The target is mRNA interferase: MCRRGDIYYVNFSNLEGSHYQQGRRPALIVSNDLANLHSHLVTVIPLTSQVKKKKELPTHVFLPQGVIKGLKRSSLVLAEQVSTIDKGLLEEKIACVWDKNWLNKIDQALKVQLGL

The starting design is an 80-residue minibinder: SRKERKREAARELLAELRELLKREGLSEEEREALAAAAGTIESGDEDGPEEFEITYDYYKDSLSEEARALMEKIIRVLSA

Predicted starting complex, target first:
Amino acid sequence: MCRRGDIYYVNFSNLEGSHYQQGRRPALIVSNDLANLHSHLVTVIPLTSQVKKKKELPTHVFLPQGVIKGLKRSSLVLAEQVSTIDKGLLEEKIACVWDKNWLNKIDQALKVQLGL
Amino acid sequence: SRKERKREAARELLAELRELLKREGLSEEEREALAAAAGTIESGDEDGPEEFEITYDYYKDSLSEEARALMEKIIRVLSA
């Protein structure tokens, strides 16, 4: 079962329709765990290692490589690119964000993106 | 090797990072920065020096003078 806070590789190039993020990228699961258990769908936010170019937006969360076990590169969580995809598009699980402080930052970035 | 010596020197400085992490009164950002720095050294990944600099650059304006000086010292060790 995939869980909120998990980071998986997702090949966004295989999705129908245009997306801002293309190619095989890490993505953070942000759908609630009840939905993750029962739905064919999962809601994710892509990550980018291009951290120097994009850290200015309030929808971005910096994840340093050293605090997320399994993360090979420091990354930005790009909450403005949140999308819902088929669970079948999840590939390898890389890491998990368990720390409440990091999860709270991601929550705030999502609230910004969604106007909440 | 020269890379091995640099990493051994950085691991010696890891103990100083961990001592800073034990202090009371750290800001949340300073605690994040020090934890990230320590984790990067501990992982020993090939790209660790580059990732350490990325962490430093992101957080440096939020660091105390002592934390900034220590992280800059580690960068010099990793770069030498």

All structures and binding outcomes described here are computational predictions, and none has been measured.

If A36R+D47L+E51I is engineered into the starting design, the target is predicted to find it a far looser partner. In the parent, binder Ala36 rests against target Pro64, while binder Asp47 and Glu51 form salt bridges with target Arg73. Glu51 also hydrogen-bonds to target Ser74. The variant cannot be placed reliably on the target, plausibly because leucine and isoleucine cannot make these polar contacts and arginine is a poor substitute for a small nonpolar group. The starting design remains the parent.

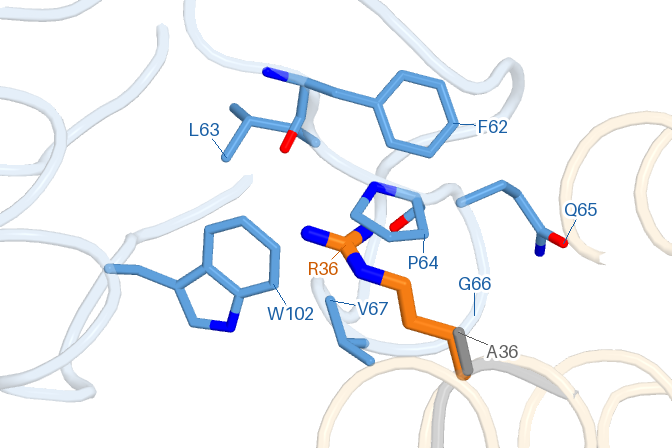
A36R is overlaid on the parent's pose near target Pro64, Gln65 and Trp102, with the old side chain gray, the new one orange and target residues blue. The close-ups each come from a single predicted structure, whose polar contacts are dashed; only those that persist from model to model count as bonds in the text.

The predicted outcome of A15K+E51Q+Y58H is a gain in binding. On the binder's third helix, Gln51 gives up the salt bridge with target Arg73, but still lies against target Gln65 and Arg73 and keeps its hydrogen bonds to target Ser74, including to the backbone. An amide can both donate and accept hydrogen bonds, which may suit this site. Binder His58 retains the tyrosine's contact with target Phe62 but not with Lys55, and binder position 15 has no stable contact before or after. No single mutation can be credited, and all three pass into the new parent.

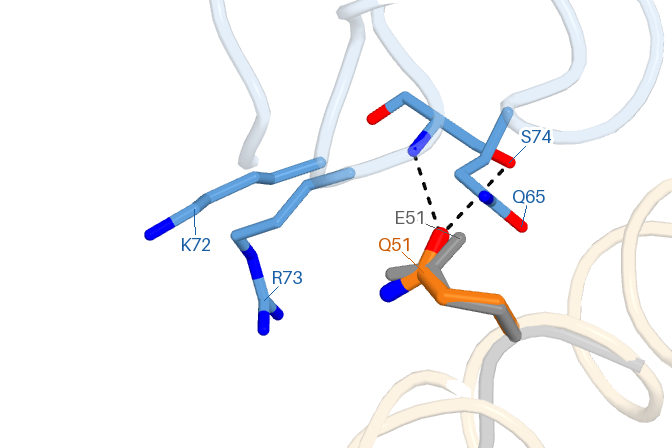
E51Q is shown with target Gln65, Lys72, Arg73 and Ser74.

In the A35R+Y59K variant, the modelled interaction is greatly weakened. Binder Ala35 only grazes target Gly66 and Val67 in the parent, whereas binder Tyr59 lies against target Phe62 and Pro64. No dependable complex emerges for the variant. A flexible, charged lysine probably covers those nonpolar rings poorly, although the arginine may also contribute. Neither mutation is kept.

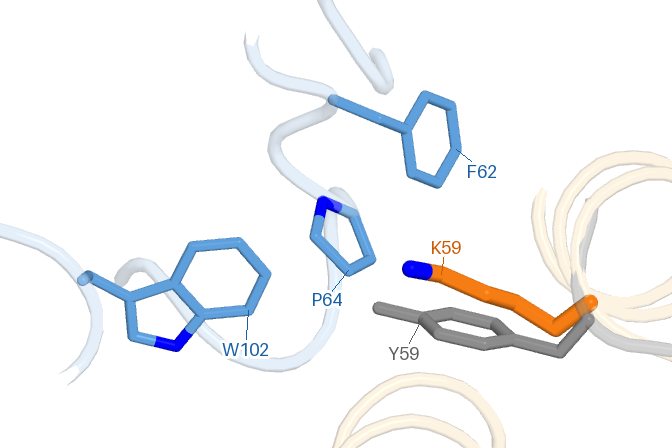
Y59K is overlaid on the parent's pose beside target Phe62, Pro64 and Trp102.

Carrying E28Q+D45L+G48A, the binder is predicted to bind better than the parent. In the binder's loop, Leu45 brushes target Lys72 as well as Gln65, and may suit their methylene groups better than aspartate does. Binder Gln28 stays marginally in touch with target Asn101 but leaves Lys105. Binder Ala48, like the glycine before it, makes no lasting contact, though it could stabilize the third helix. Elsewhere, binder Thr40 gains packing and a backbone hydrogen bond with target Gln65, and binder Ile54 reaches target Val51, so part of the benefit may be indirect. This variant becomes the parent.

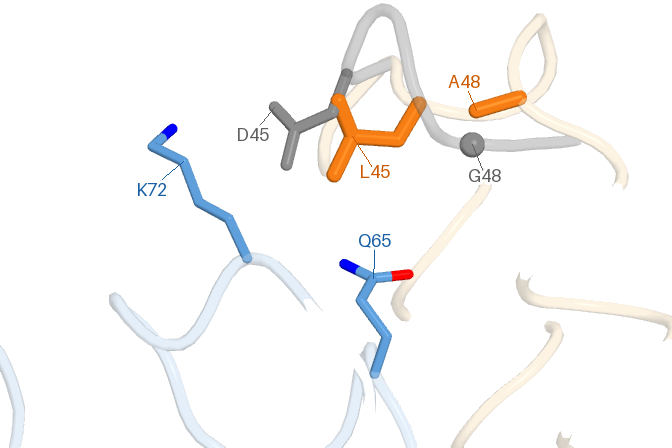
D45L and G48A are shown with target Gln65 and Lys72.

For E29D+D47T+E65P, computed binding is much lower. None of these binder positions holds a stable contact before or after, since Asp47 no longer pairs with target Arg73 in this parent. Binder Ile54 loses target Val51, but the contacts hardly explain so large a drop. Proline, which lacks a backbone amide hydrogen, may disturb the binder's fourth helix. The parent is retained.

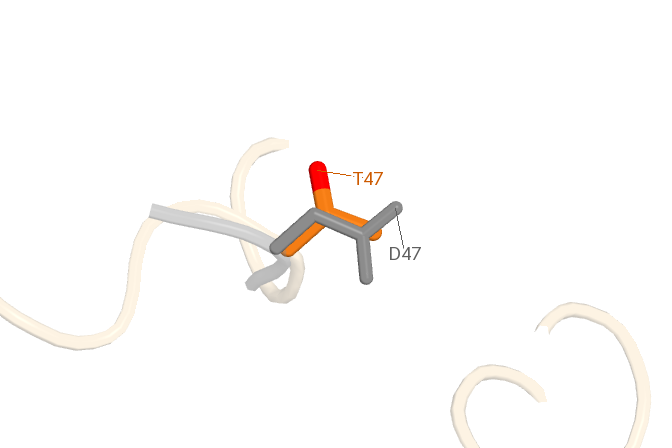
D47T is shown with no target residue near enough to draw.

Engineering A35E+E46D+D47T into the parent is expected to give the target a looser partner. Binder Glu35 keeps the alanine's faint contact with target Gly66 but not with Val67, and binder loop positions 46 and 47 remain unengaged. These small changes leave the result unexplained. D47T is shared with the previous step but is isolated in neither, and the variant is set aside.

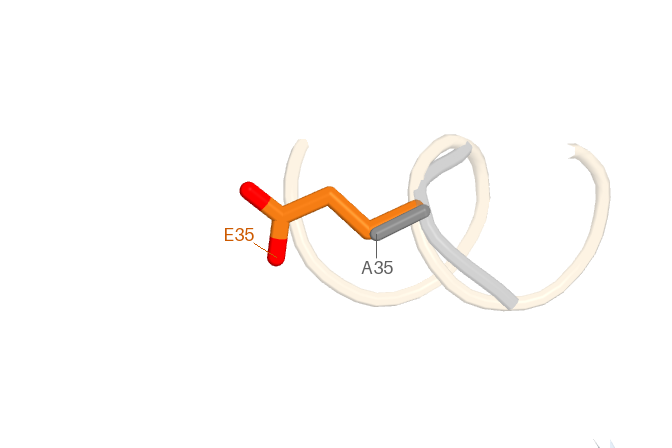
A35E is shown with no target residue within drawing range.

The computed outcome of E32P+S43E is a large loss of binding. In the parent, binder Glu32 lies against target Trp102 and forms a salt bridge with target Lys105. Proline loses the bridge, only skims target Trp102 and Val67, and may distort the binder's second helix. Binder position 43 trades a light touch on target Gln65 for equally light ones on Gly66 and Ile68 to Gly70. The loss of Glu32 seems the likelier cause, and neither mutation is carried forward.

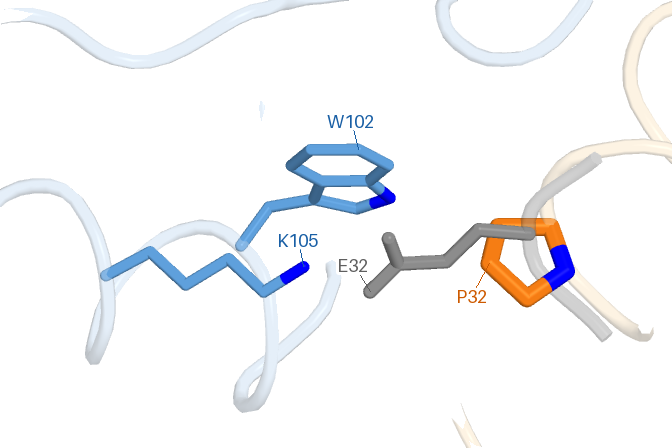
E32P is shown with target Trp102 and Lys105.

In the E32A+G39A+Q51E variant, the predicted interaction is much weaker. Binder Ala32 holds neither Trp102 nor Lys105 of the target. Binder Ala39 now meets target Gln65, but neighbouring Thr40 loses both its packing and its hydrogen bonds there. Binder Glu51 keeps the bonds to target Ser74 and recovers a contact with Arg73 that this parent lacks, while binder Glu53 gains a salt bridge to target Lys52. These additions apparently cannot offset the losses along the second helix, and the parent stands.

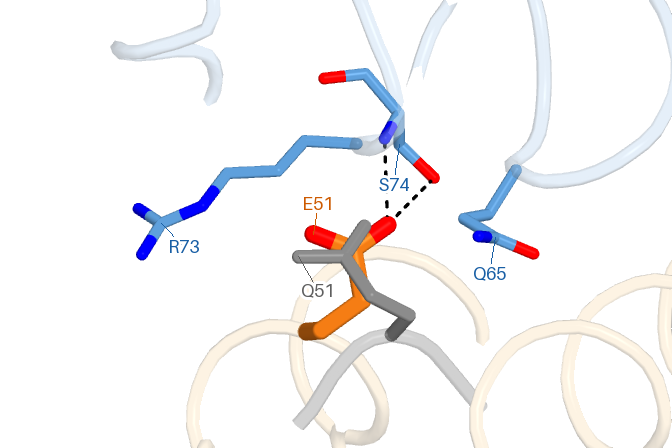
Q51E is shown with target Gln65, Arg73 and Ser74.

Carrying E32P+A36S+E50N, the binder is expected to bind far worse than the parent. The mutations remove the binder's partner for target Trp102 and Lys105, put a hydroxyl on the residue facing target Pro64, and neutralize a glutamate at the fringe of target Arg73. The variant's placement is too uncertain to read new contacts, so helix distortion and misplaced polarity are only possible causes. It is discarded.

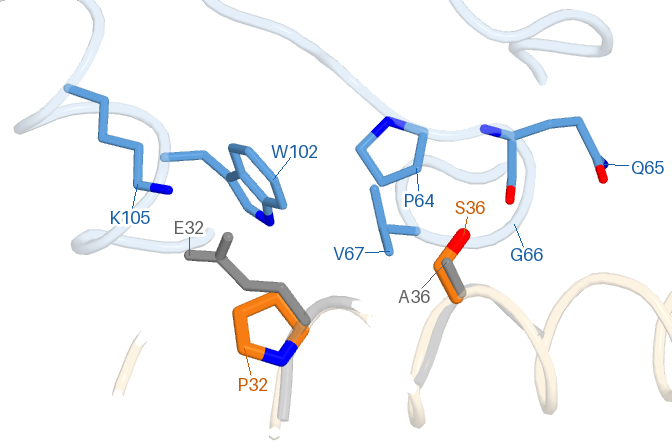
A36S and E32P are overlaid on the parent's pose near target Pro64, Trp102 and Lys105.

For K6L+F52L, predicted binding is higher. Neither binder position, on the first and third helices respectively, contacts the target consistently before or after. The one gain lies elsewhere, as binder Leu45 settles against target Lys72. The leucines may adjust how the helices pack and present the loop, but the contacts do not establish this. Both enter the new parent.

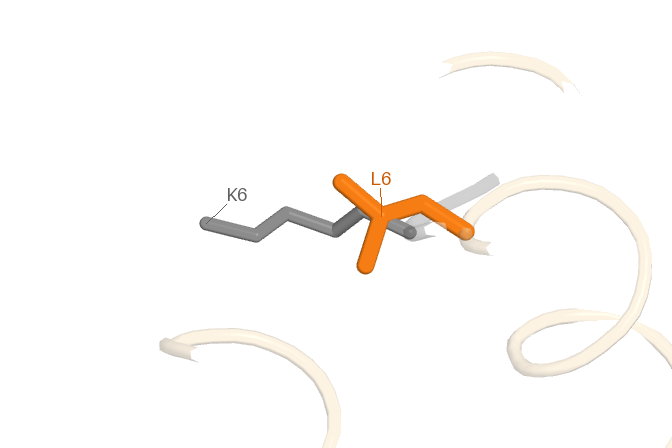
K6L is shown with no target residue close enough to include.

With E32M+Q51Y engineered in, the target is predicted to find the binder a far looser partner. Methionine cannot reproduce binder Glu32's salt bridge with target Lys105. Tyrosine is probably too bulky to hydrogen-bond to target Ser74 as binder Gln51 does from its place against target Gln65 and Arg73. No trustworthy arrangement is found for the variant, and the parent is unchanged.

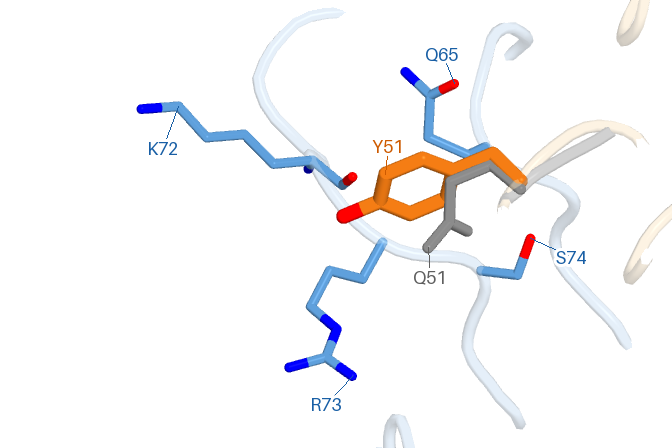
Q51Y is overlaid on the parent's pose beside target Gln65, Arg73 and Ser74.

The modelled outcome of E32Q+T55R+Y59F is a severe loss of binding. In the parent, binder Thr55 and Tyr59 both contact target Pro64, with Tyr59 also covering target Phe62. A long, charged arginine may crowd this patch, while the other mutations remove Glu32's charge and Tyr59's hydroxyl. The variant has no reliable binding mode and the three effects cannot be separated, so all that follows is that this combination is dropped.

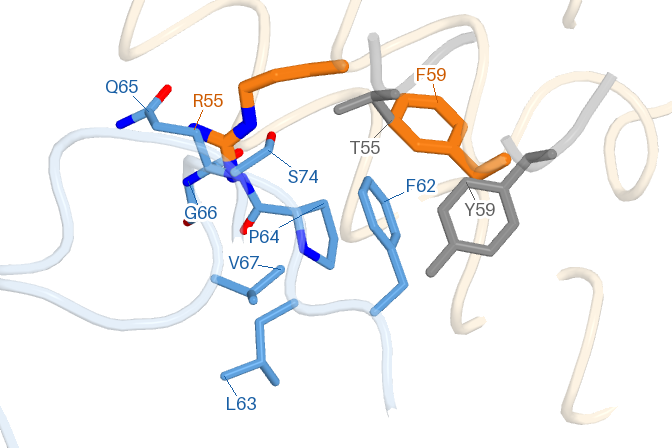
T55R and Y59F are overlaid on the parent's pose near target Phe62, Pro64 and Ser74.

In the Q28Y+A36Y+H58F variant, the computed interaction is sharply weakened. In the parent, binder Gln28 grazes target Asn101, binder Ala36 meets target Pro64, and binder His58 meets target Phe62. The new contacts cannot be assigned with confidence. Arginine, serine and tyrosine at position 36 have now all accompanied large losses, suggesting a site that prefers something both small and nonpolar. The parent is kept.

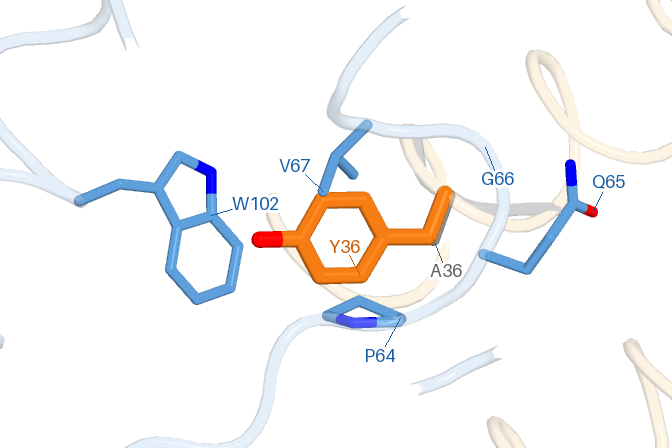
A36Y is overlaid on the parent's pose beside target Pro64, Val67 and Trp102.

Carrying A36M+T40A, the binder is predicted to bind much worse than the parent. Methionine is nonpolar but considerably longer than the alanine facing target Pro64, and binder Ala40 lacks the hydroxyl with which threonine can hydrogen-bond to target Gln65. Either change could unseat the second helix, and no convincing complex is obtained. Both are rejected.

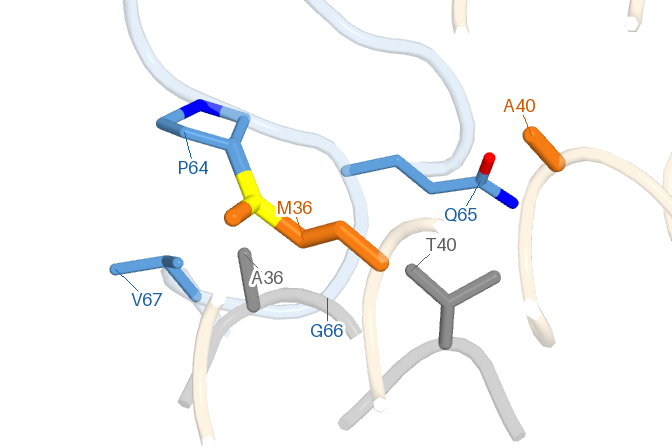
A36M and T40A are shown with target Pro64, Gln65, Gly66 and Val67.

For E32R+S43N+L45R, expected binding is far lower. In the parent, binder Glu32 pairs with target Lys105, binder Leu45 leans on target Gln65 and Lys72, and binder Ser43 only just reaches Gln65. Each arginine would bring positive charge toward a target lysine, making repulsion a reasonable inference, although the variant's position is unresolved. The parent again stands.

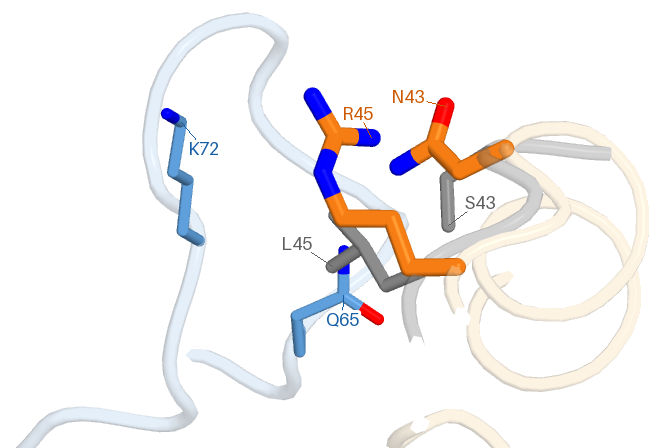
L45R and S43N are overlaid on the parent's pose near target Gln65 and Lys72.

If E32Q+D57A+Y59F is introduced, the target is expected to find the binder a much looser partner. Binder Gln32 still contacts target Trp102, binder Phe59 still covers target Phe62 and Pro64, and binder Ile54 gains packing with target Lys52. However, the salt bridge to target Lys105 becomes a hydrogen bond, and the one from binder Asp57 to target Lys52 disappears. Because the packing survives, lost charge pairing is a plausible cause, though the missing tyrosine hydroxyl may also matter. The variant is not adopted.

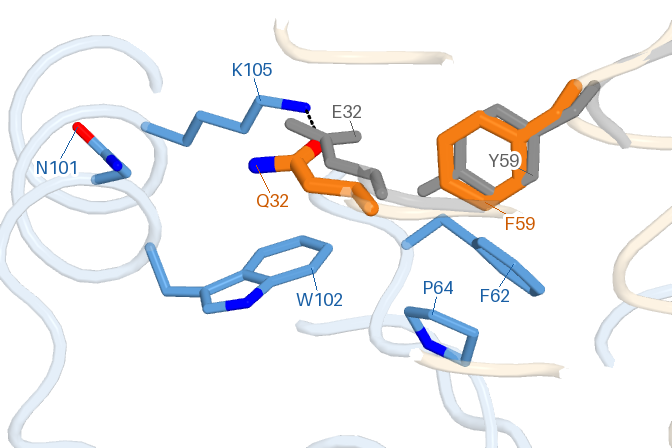
E32Q and Y59F are shown with target Phe62, Pro64, Trp102 and Lys105.

The best design carries K6L+A15K+E28Q+D45L+G48A+E51Q+F52L+Y58H. Its interface is modelled with confidence, and it is predicted to bind far better than the starting design.

Its sequence is: SRKERLREAARELLKELRELLKREGLSQEEREALAAAAGTIESGLEDAPEQLEITYDHYKDSLSEEARALMEKIIRVLSA

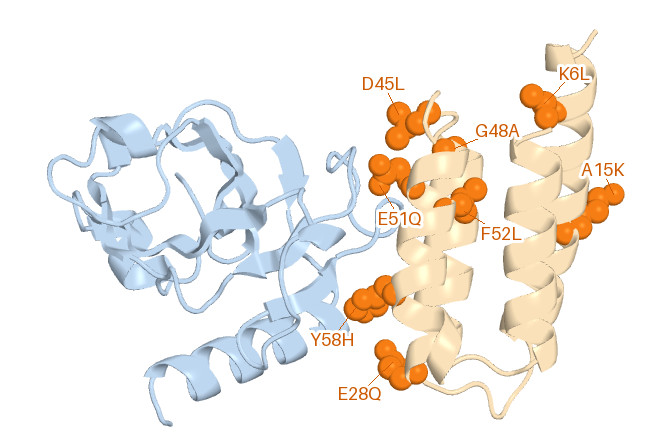
The final complex is shown with the target pale blue, the binder pale orange and the side chains that differ from the start as orange spheres.

Against this target, the predictions favor an interface carried by the binder's second and third helices and the loop between them. On the second helix, they favor glutamate at position 32 against target Trp102 and Lys105, a small nonpolar alanine at 36 against target Pro64, and threonine at 40 to hydrogen-bond with target Gln65. In the loop, leucine at 45 suits target Gln65 and Lys72. On the third helix, they favor glutamine at 51 for target Ser74, an acid at 57 for target Lys52, and the binder's Ile54, Thr55, His58 and Tyr59 covering target Phe62 and Pro64.

The predictions disfavor proline in the helices, bulk at binder positions 36, 51 and 55, positive charge facing the target's lysines or nonpolar rings, and removal of the groups that bond to target Lys52, Gln65, Ser74 and Lys105. Positions without direct contacts also appear to matter. Since every step changes several residues, each preference is an inference from combined mutations.